# Notes on a minibinder for a DJ-1 family protein

## The starting design

The target is a DJ-1 family protein, and the binder is a 67-residue minibinder whose contacts are described here by helix 1 and helix 2. All structures and binding effects on this page are computed by a structure prediction model that scores the interface; none is measured.

Target sequence: MMKVMVPLTDGFEEIEALTVVDVLRRAGLDVETVGVVRSVVKGAHGVRVMADKRLMEVNPRQYDVIVLPGGPGYKTLARASKLMETLKEFHSKGKTIGAICAAPAVLAQAGILEEKRATIYPGMEKELSYPRGNRVVIDENIITSQGPGTAMEFALALVKKLKGNTEMMKLKQELVVS

Starting binder: DREEALEELDEEMGPEYEARKAEFQALKAVMNSEDATDEDKARYRKVRREFREFTKEYAERYARIQQ

Folding the sequences together gives this model.
């Protein structure tokens, strides 16, 4: 069973983070929310969640996938050295990396988007080496998307990459996605 | 419109991007091995620099189209 890390910082975008967690768990993936600074994390719009683990408590090498939510908290993600080193290691090993909204800027700052097509929150395109306007962009092991309104599409694209088209289509129907 | 302009940009710059990406990726594989020579390292730095200059131009043109 693939193990997925969703790191959370204060200011995380609730729609993006929780949609990813919900959809990937429905797909049978072992999804863990990981508080970067603390266990109780307050989202950008005031939703408080208890993360499953803290970053200091986990061995990042035990995860197969990392998915970064956006929101103002992306800046704290970019400052977390353990997380940035994890991104570099995942990239070097071809492990799947997802980032949505402002979070693709964190990938760029880690130096892993130099040769990748990617998308990002509208208006932030200069953060990328090769920006695209698509709502979801897949380039090899890296999947990016634009914001809260693309979170379902982003999560389903992750399911398709990790579990295949059949599972993705099944979930699309179960989630009543058009 | 912006979509057509982006398609034209990709037609213009896409083939060179793919060629530069392939060369950069090949040298990254060499640099990840235990066998990288000083010549390999110098070539990697040059190819990476040129690739970054190319993608910077692309991103600037992309941004102008989006304005």
């Amino acid at each position: 069973m693939m193990k997925v890390m969703v790191p959370l910082t204060d200011g995380f975008e609730e729609i993006e983070a929780l949609t990813v967690v919900d959809v990937l768990r429905r797909a049978g993936l072992d999804v863990e929310t990981v508080g970067v600074v603390r266990s109780v994390v307050k989202g950008a719009h005031g939703v408080r969640v208890m993360a499953d683990k803290r970053l200091m408590e986990v061995n990042p090498r035990q995860y197969d996938v990392i998915v970064l939510p956006g929101g103002p908290g992306y800046k704290t993600l970019a400052r977390a050295s353990k997380l940035m080193e994890t991104l570099k290691e995942f990239h070097s090993k071809g492990k799947t990396i997802g980032a949505i909204c402002a979070a693709p800027a964190v990938l760029a700052q880690a130096g892993i988007l130099e040769e990748k097509r990617a998308t990002i929150y509208p208006g932030m395109e200069k953060e990328l080496s090769y920006p695209r306007g698509n709502r979801v962009v897949i380039d090899e092991n890296i999947i990016t998307s634009q914001g809260p309104g693309t979170a379902m599409e982003f999560a389903l694209a992750l399911v398709k990459k990790l579990k295949g088209n059949t599972e993705m289509m099944k979930l699309k129907q179960e989630l009543v996605v058009s | 419109d912006r979509e057509e302009a982006l398609e034209e940009l990709d037609e213009e710059m896409g083939p060179e991007y793919e060629a530069r990406k392939a060369e950069f990726q090949a040298l990254k594989a060499v640099m990840n091995s235990e066998d990288a020579t000083d010549e390999d390292k110098a070539r990697y730095r040059k190819v990476r620099r040129e690739f970054r200059e190319f993608t910077k131009e692309y991103a600037e043109r992309y941004a102008r189209i989006q304005q």

The model does not place the starting design on the target with any confidence. Its side chains therefore have no contacts that can be trusted, and early changes can only be described by their chemistry. Each mutant is compared with the best design so far, which at first is the starting design.

## Helix 2 and the middle of helix 1

The first mutant carries two changes in helix 2, Phe51 to Met and Tyr58 to Leu. Both replace an aromatic ring with a flexible or branched greasy chain, and neither old residue has a dependable contact. The double variant binds the target worse, probably. The new side chains have no reliable placement either, so the contacts offer no explanation. The starting design is kept.

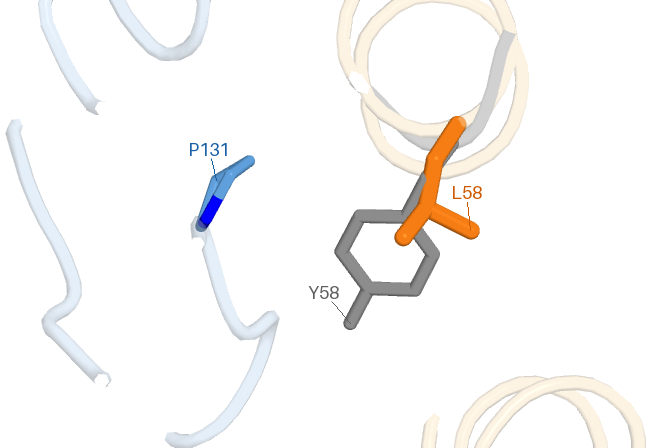
Close-up of Tyr58 to Leu, with the old binder laid onto the new pose: old side chain gray, new one orange, the target's Pro131 blue. Only one of the repeated predictions is pictured each time, with dashes for its possible hydrogen bonds; the description keeps to bonds found in a majority of the models.

The next mutant combines Lys28 to Arg in helix 1 with Tyr62 to Lys in helix 2. The first keeps a positive charge; the second trades a ring for a charged chain. What the old residues touch is unknown. Model output for the pair: impaired binding to the target. The complex remains unresolved, so any cost of losing the ring at 62 is only a guess. The starting design stays in place.

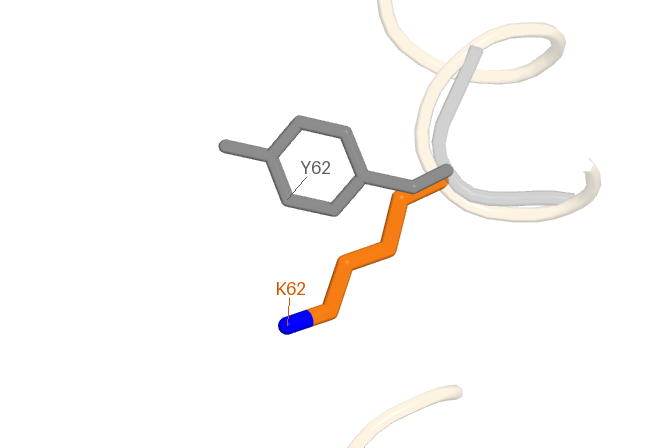
Close-up of Tyr62 to Lys, with the old binder laid onto the new pose and no target residue close enough to be drawn.

Two changes in helix 2 follow, Thr55 to Lys and Tyr62 to Thr. One puts a long charged chain where a small polar one was, and the other shrinks an aromatic residue to a small polar one. Neither starting residue has a known partner. With both changes, the binder likely ranks below the best design so far. No trustworthy contacts appear, and the two effects cannot be separated. The starting design carries on.

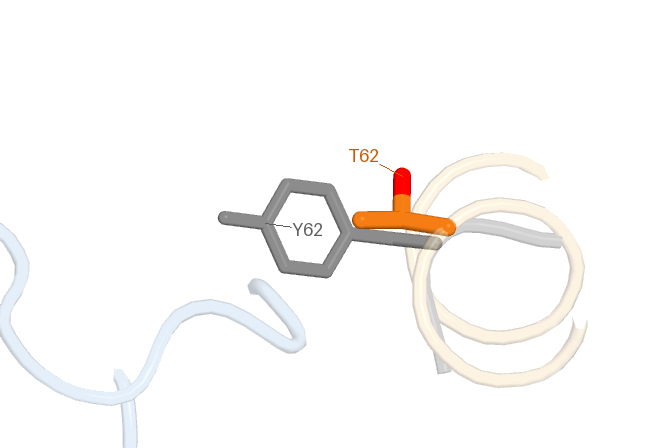
Close-up of Tyr62 to Thr, with the old binder laid onto the new pose and no target residue close enough to be drawn.

In helix 1, Lys21 to Asp reverses a charge, and Phe24 to Tyr adds a hydroxyl to a ring. The contacts of the original pair are again undefined. Predicted effect of Lys21 to Asp with Phe24 to Tyr in the binder: it weakens binding to the target. The charge reversal is the more drastic change chemically, but without a settled pose it cannot be blamed. The starting design remains the reference.

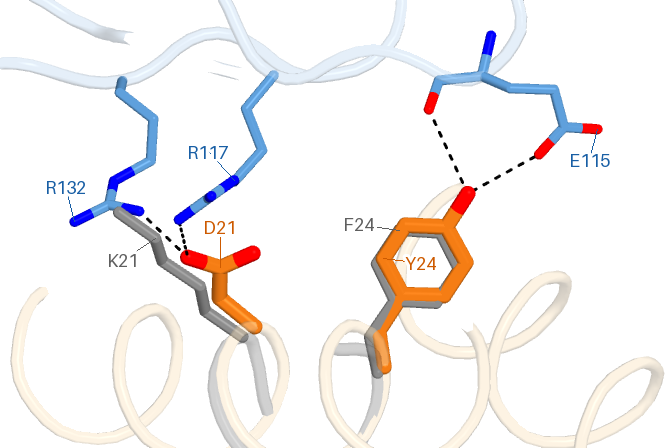
Close-up of Lys21 to Asp and Phe24 to Tyr, with the old binder laid onto the new pose and the target's Glu115, Arg117 and Arg132.

## Glu18, Lys28, Arg48, Thr55 and Tyr58

Glu18 to Gly in helix 1 is paired with Arg48 to Lys in helix 2. Glycine removes the whole side chain and tends to loosen a helix, while lysine keeps the positive charge of arginine. No contact is established for either old residue. What happens to predicted binding with this pair is that it goes down. The model still gives no clear view of the interface, so the cause stays open. The starting design is retained.

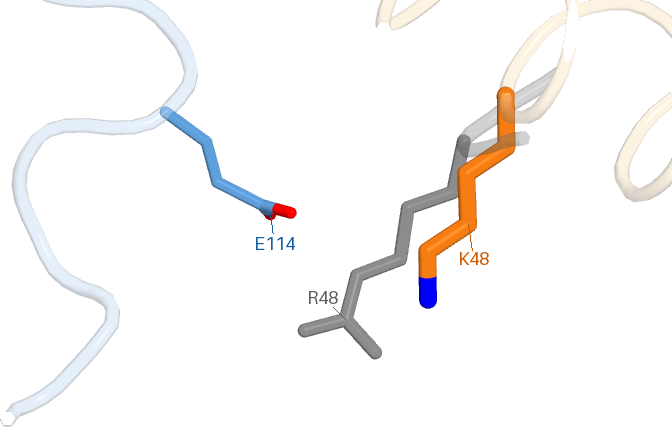
Close-up of Arg48 to Lys, with the target's Glu114.

Another mutant joins Lys28 to Gln in helix 1, which removes a charge, with Thr55 to Trp in helix 2, which puts a very large ring in a small residue's place. The old contacts are unknown. Predicted annotation for the pair: affinity-reducing. Bulk at 55 or the missing charge at 28 could matter, but no dependable contacts decide between them. The starting design is still the one to beat.

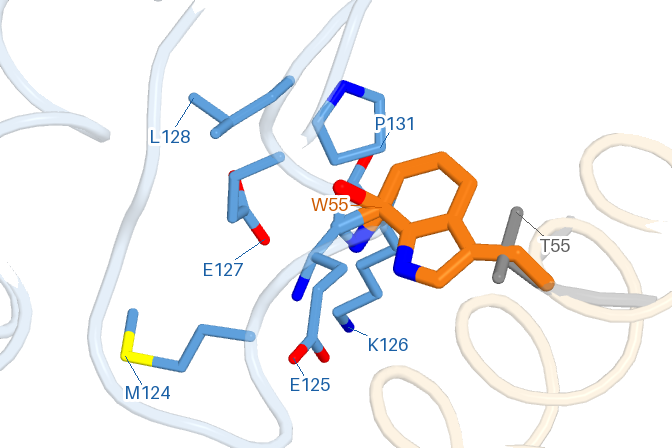
Close-up of Thr55 to Trp, with the old binder laid onto the new pose and the target's Met124 to Leu128 and Pro131.

Glu18 to Gln neutralizes a charge in helix 1, and Tyr58 to Ser strips a ring from helix 2. As before, the starting side chains have no assigned partners. The double variant binds the target worse, probably. With the pose uncertain on both sides of the comparison, the result has no structural explanation. The starting design goes forward.

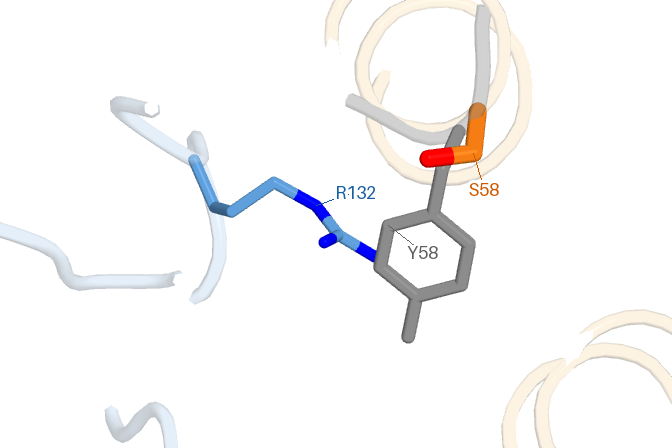
Close-up of Tyr58 to Ser, with the old binder laid onto the new pose and the target's Arg132.

Glu18 to Asp shortens an acid in helix 1, while Thr55 to Asp introduces one in helix 2. Nothing certain is known of what the originals touch. Model output for the pair: impaired binding to the target. The binder's position is still unclear, and neither change can be singled out. The starting design is kept.

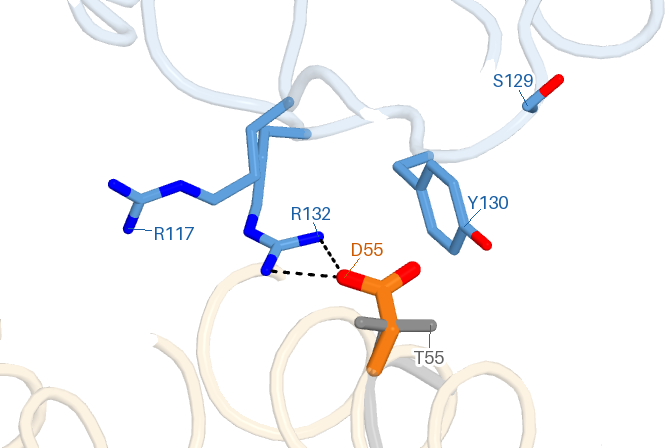
Close-up of Thr55 to Asp, with the old binder laid onto the new pose and the target's Arg117, Ser129, Tyr130 and Arg132.

## The far end of helix 2

Here a single change, Tyr62 to Phe, removes only a hydroxyl. The contacts of Tyr62 are undefined. With this change, the binder likely ranks far above the previous best. The model now places the complex confidently, with Phe62 packing on the target's Glu125, Pro131 and Arg132. A plausible reason is that this spot suits a ring without a polar group. This mutant becomes the best design so far.

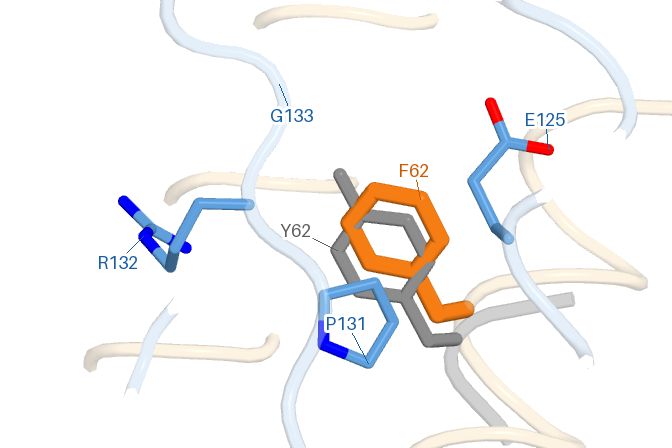
Close-up of Tyr62 to Phe, with the target's Glu125, Pro131, Arg132 and Gly133.

Tyr58 to Gln is tested alone, one helical turn before Phe62. Tyr58 packs on the target's Tyr130 and Pro131, and its side chain hydrogen-bonds to the backbone of Pro131. Predicted effect of Tyr58 to Gln in the binder: it strongly weakens binding to the target. The confident placement disappears. Glutamine is polar but has no ring, so lost aromatic packing is a likely cause. The Phe62 design stays the best.

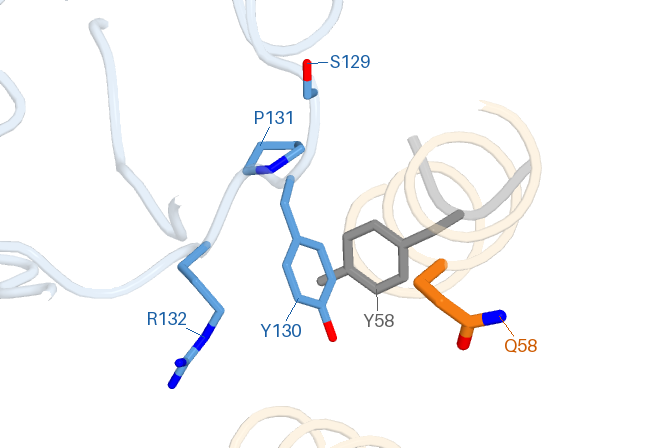
Close-up of Tyr58 to Gln, with the target's Ser129, Tyr130, Pro131 and Arg132.

At the same position, Tyr58 to Phe keeps the ring and drops the hydroxyl that lets Tyr58 bond to the backbone of Pro131. What happens to predicted binding with this change is that it roughly stays put. Phe58 still packs on Tyr130 and Pro131. The hydrogen bond is gone, and so are the binder's Glu7 salt bridge with Arg132 and Asp10's salt bridge with Arg117 and hydrogen bond to Tyr130. Taken with the glutamine result, this suggests the ring counts for more than the hydroxyl. With no gain, the Phe62 design with Tyr58 is kept.

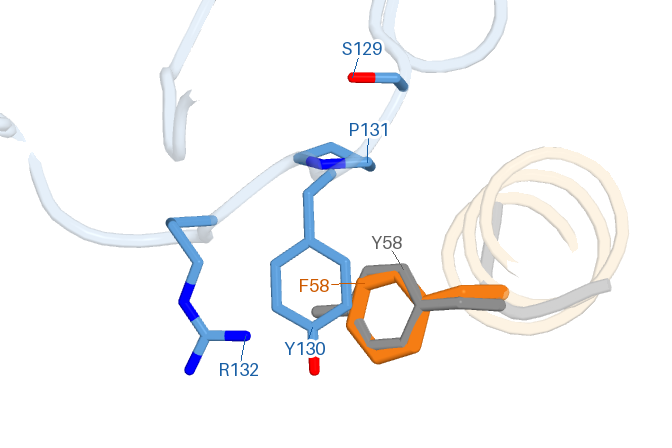
Close-up of Tyr58 to Phe, with the target's Ser129, Tyr130, Pro131 and Arg132.

The next mutant pairs Lys21 to Arg in helix 1 with Phe62 to Leu in helix 2. Lys21 hydrogen-bonds to the backbone of the target's Glu115, packs on that residue and forms a salt bridge with Asp139. Phe62 packs on Glu125, Pro131 and Arg132. Predicted annotation for the pair: strongly affinity-reducing. The confident pose is lost. Arginine keeps the charge while leucine gives up the ring, so the change at 62 is the likelier culprit, though the pair does not prove it. The best design so far is unchanged.

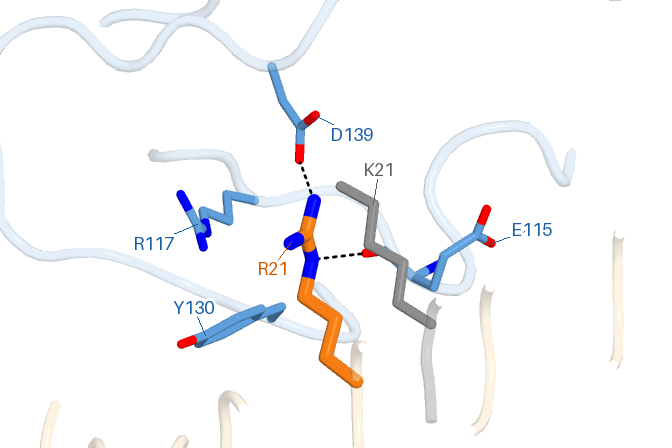
Close-up of Lys21 to Arg, with the target's Glu115, Arg117, Tyr130 and Asp139.

Thr55 to Lys is combined with Gln66 to Glu, both in helix 2. Thr55 packs on the target's Ser129, and Gln66 hydrogen-bonds to Glu125. The double variant binds the target far worse, probably. Neither new residue has a reliable contact. An acid at 66 would face the like charge of Glu125, which may contribute, but the share of each change is unknown. The Phe62 design still leads.

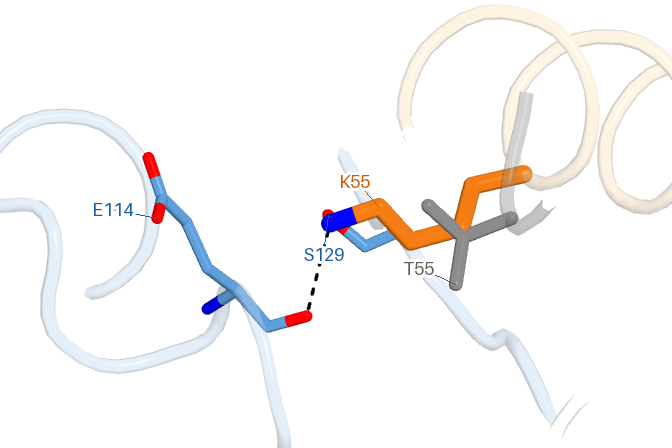
Close-up of Thr55 to Lys, with the target's Glu114 and Ser129.

## Helix 1 along the Glu114 to Arg117 loop

Met13 to Phe and Lys21 to Arg both fall in helix 1. Met13 makes only slight contact with the target's Tyr130; Lys21 holds Glu115 and Asp139 as described above. Model output for the pair: improved binding to the target. Phe13 also meets Tyr130 only lightly. Arg21 keeps all of lysine's contacts, although it sits near the like charges of Lys116 and Arg117. Phe62 gains packing on Gly133, while Glu7 loses its salt bridge with Arg132 and Phe51 its packing on Glu114. These mixed shifts do not clearly explain the gain, and neither change can claim it. Both are carried forward in the new best design.

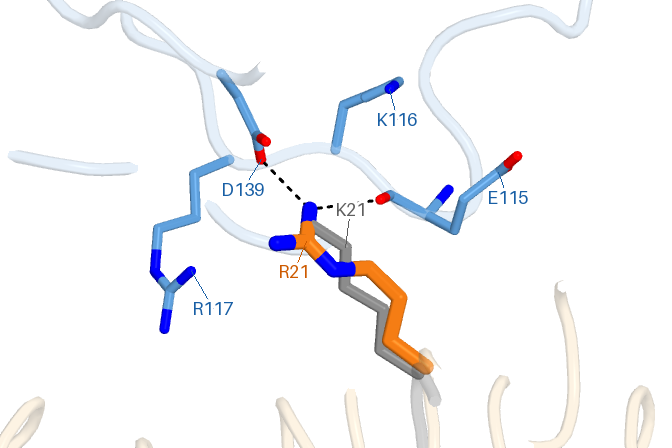
Close-up of Lys21 to Arg, with the target's Glu115, Lys116, Arg117 and Asp139.

Gln25 to Ile in helix 1 comes with Thr55 to Val in helix 2. Gln25 packs on the target's Glu115, and Thr55 on Ser129. With both changes, the binder likely ranks far below the best design so far. Its confident placement vanishes. Both changes put a purely greasy side chain beside a polar target residue, which may be the problem, but their effects are not separated. The design with Phe13 and Arg21 is kept.

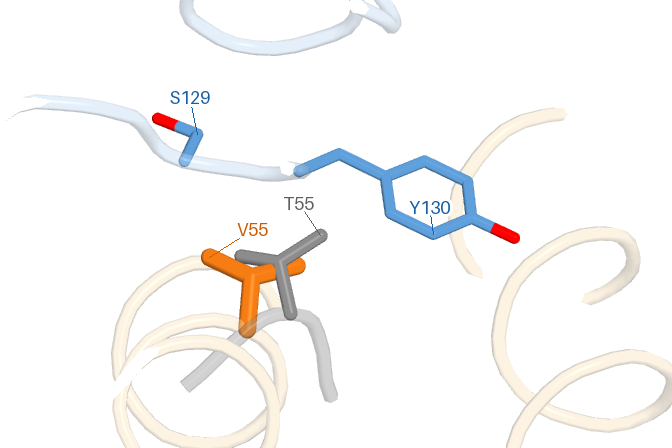
Close-up of Thr55 to Val, with the target's Ser129 and Tyr130.

Tyr17 to Phe and Gln25 to Thr are both in helix 1. Tyr17 hydrogen-bonds to the backbone of the target's Glu115 and Lys116 and packs on Arg117 and Tyr130. Gln25 packs on Glu115. Predicted effect of Tyr17 to Phe with Gln25 to Thr in the binder: it strengthens binding to the target. Phe17 gives up the hydrogen bonds but packs on all four of those residues, while Thr25 only grazes Glu115. Leu6 gains a backbone hydrogen bond to Arg132, Glu7 regains its salt bridge there, and Asp10 packs on Tyr130. Asp10 loses its own salt bridge with Arg132, and Phe62 its packing on Gly133. Broader ring packing at 17 may help, but the credit is shared. Both changes enter the new best design.

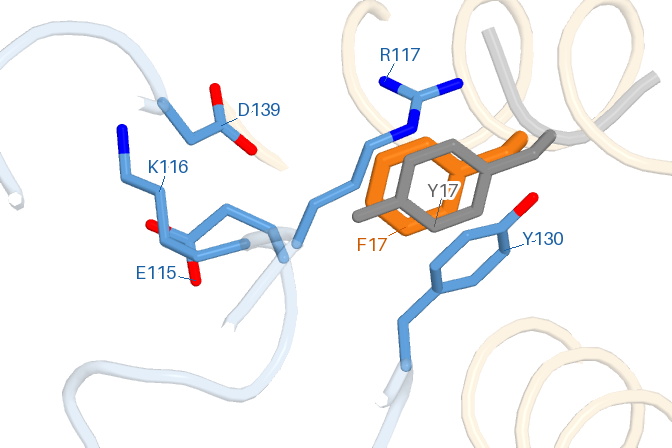
Close-up of Tyr17 to Phe, with the target's Glu115, Lys116, Arg117, Tyr130 and Asp139.

## Thr55 and the start of helix 1

Thr55 to Asp now stands alone. Thr55 packs on the target's Ser129. What happens to predicted binding with this change is that it goes down sharply. The binder shifts on the target. Asp55 packs on Tyr130 and forms a salt bridge with Arg132, Lys28 gains one with Glu114, and Phe51 packs on Tyr130. In exchange, Leu6 loses its backbone hydrogen bond to Arg132, Glu7 its salt bridge with the same residue, and Asp10 its salt bridge with Arg117. The new acid probably costs more at the start of helix 1 than it earns. The best design so far keeps Thr55.

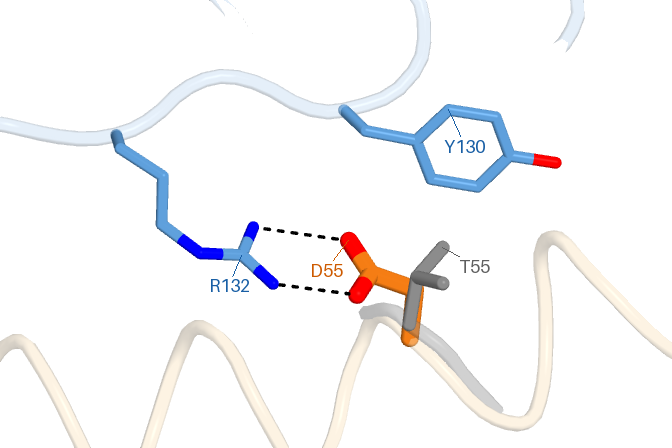
Close-up of Thr55 to Asp, with the old binder laid onto the new pose and the target's Tyr130 and Arg132.

Glu7 to Arg and Asp10 to Phe both alter the start of helix 1. Glu7 forms a salt bridge with the target's Arg132 and a hydrogen bond to Asn134. Asp10 forms a salt bridge with Arg117, hydrogen-bonds to Tyr130 and packs on Tyr130 and Arg132. Predicted annotation for the pair: affinity-reducing. Arg7 finds no lasting partner, while Phe10 keeps the packing but not the polar contacts. Thr55 gains packing on Tyr130, but Leu6's backbone bond to Arg132, Phe13's packing on Tyr130 and Phe17's on Glu115 are lost. Replacing acids near basic target residues is a likely cause, shared between the two changes. The best design so far stands.

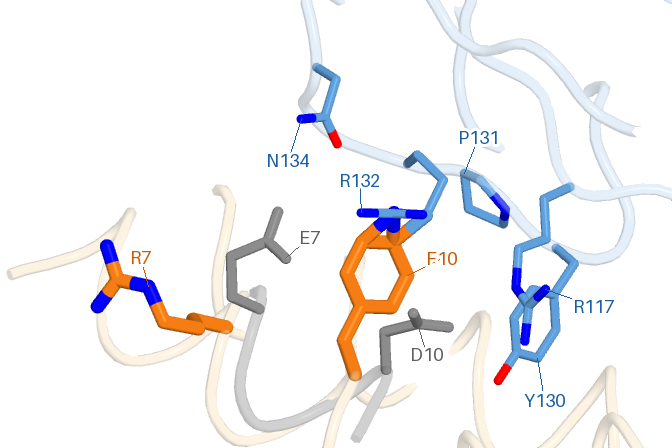
Close-up of Glu7 to Arg and Asp10 to Phe, with the target's Arg117, Tyr130, Pro131, Arg132 and Asn134.

## The overall best design

The overall best is the mutant with Phe13, Phe17, Arg21, Thr25 and Phe62. It is predicted to bind far better than the starting design, and its modelled interface is confident.

Final binder: DREEALEELDEEFGPEFEARRAEFTALKAVMNSEDATDEDKARYRKVRREFREFTKEYAERFARIQQ

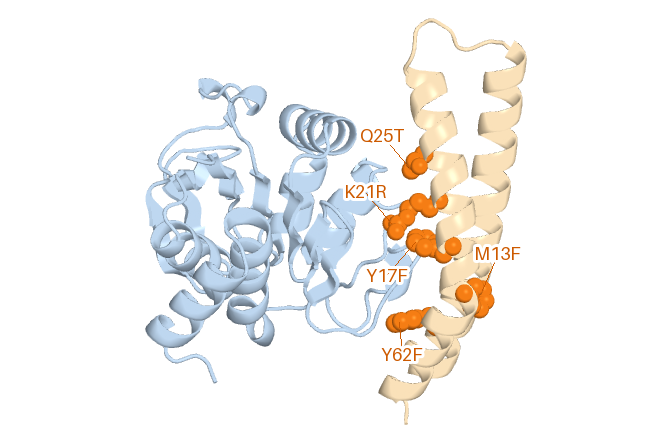
The whole final complex, target pale blue and binder pale orange, with the side chains that differ from the start as orange spheres.

## What this target wants from a binder

The predictions favor aromatic side chains at the far end of helix 2. Position 62 has the clearest case: phenylalanine, tested alone, brings a confident pose, while lysine, threonine and leucine all appear in weaker pairs. Position 58 needs a ring to pack on Tyr130 and Pro131; tyrosine and phenylalanine are predicted to be about equal, and glutamine fails in the model.

Position 55 favors the small, polar threonine beside Ser129. Lysine, tryptophan, valine and aspartate all accompany predicted losses, though only aspartate is tested alone. Gln66 is worth keeping opposite Glu125, with less certainty.

Along helix 1, the predictions favor charges that oppose the target's. Acids at 7, 10 and 18 face Arg132 and Arg117, and a basic residue at 21 reaches Glu115 and Asp139. Lys28, Arg48 and Arg52 likewise pair with Glu114 or Glu115. Phenylalanine at 13 and 17 and threonine at 25 belong to improved pairs, so their separate values are unknown.

The predictions advise against removing the rings at 58 and 62, adding charge or bulk at 55, and giving up the acids at 7 and 10 together. A new salt bridge is not enough by itself: Asp55 gains one with Arg132, yet the contacts lost elsewhere seem to outweigh it.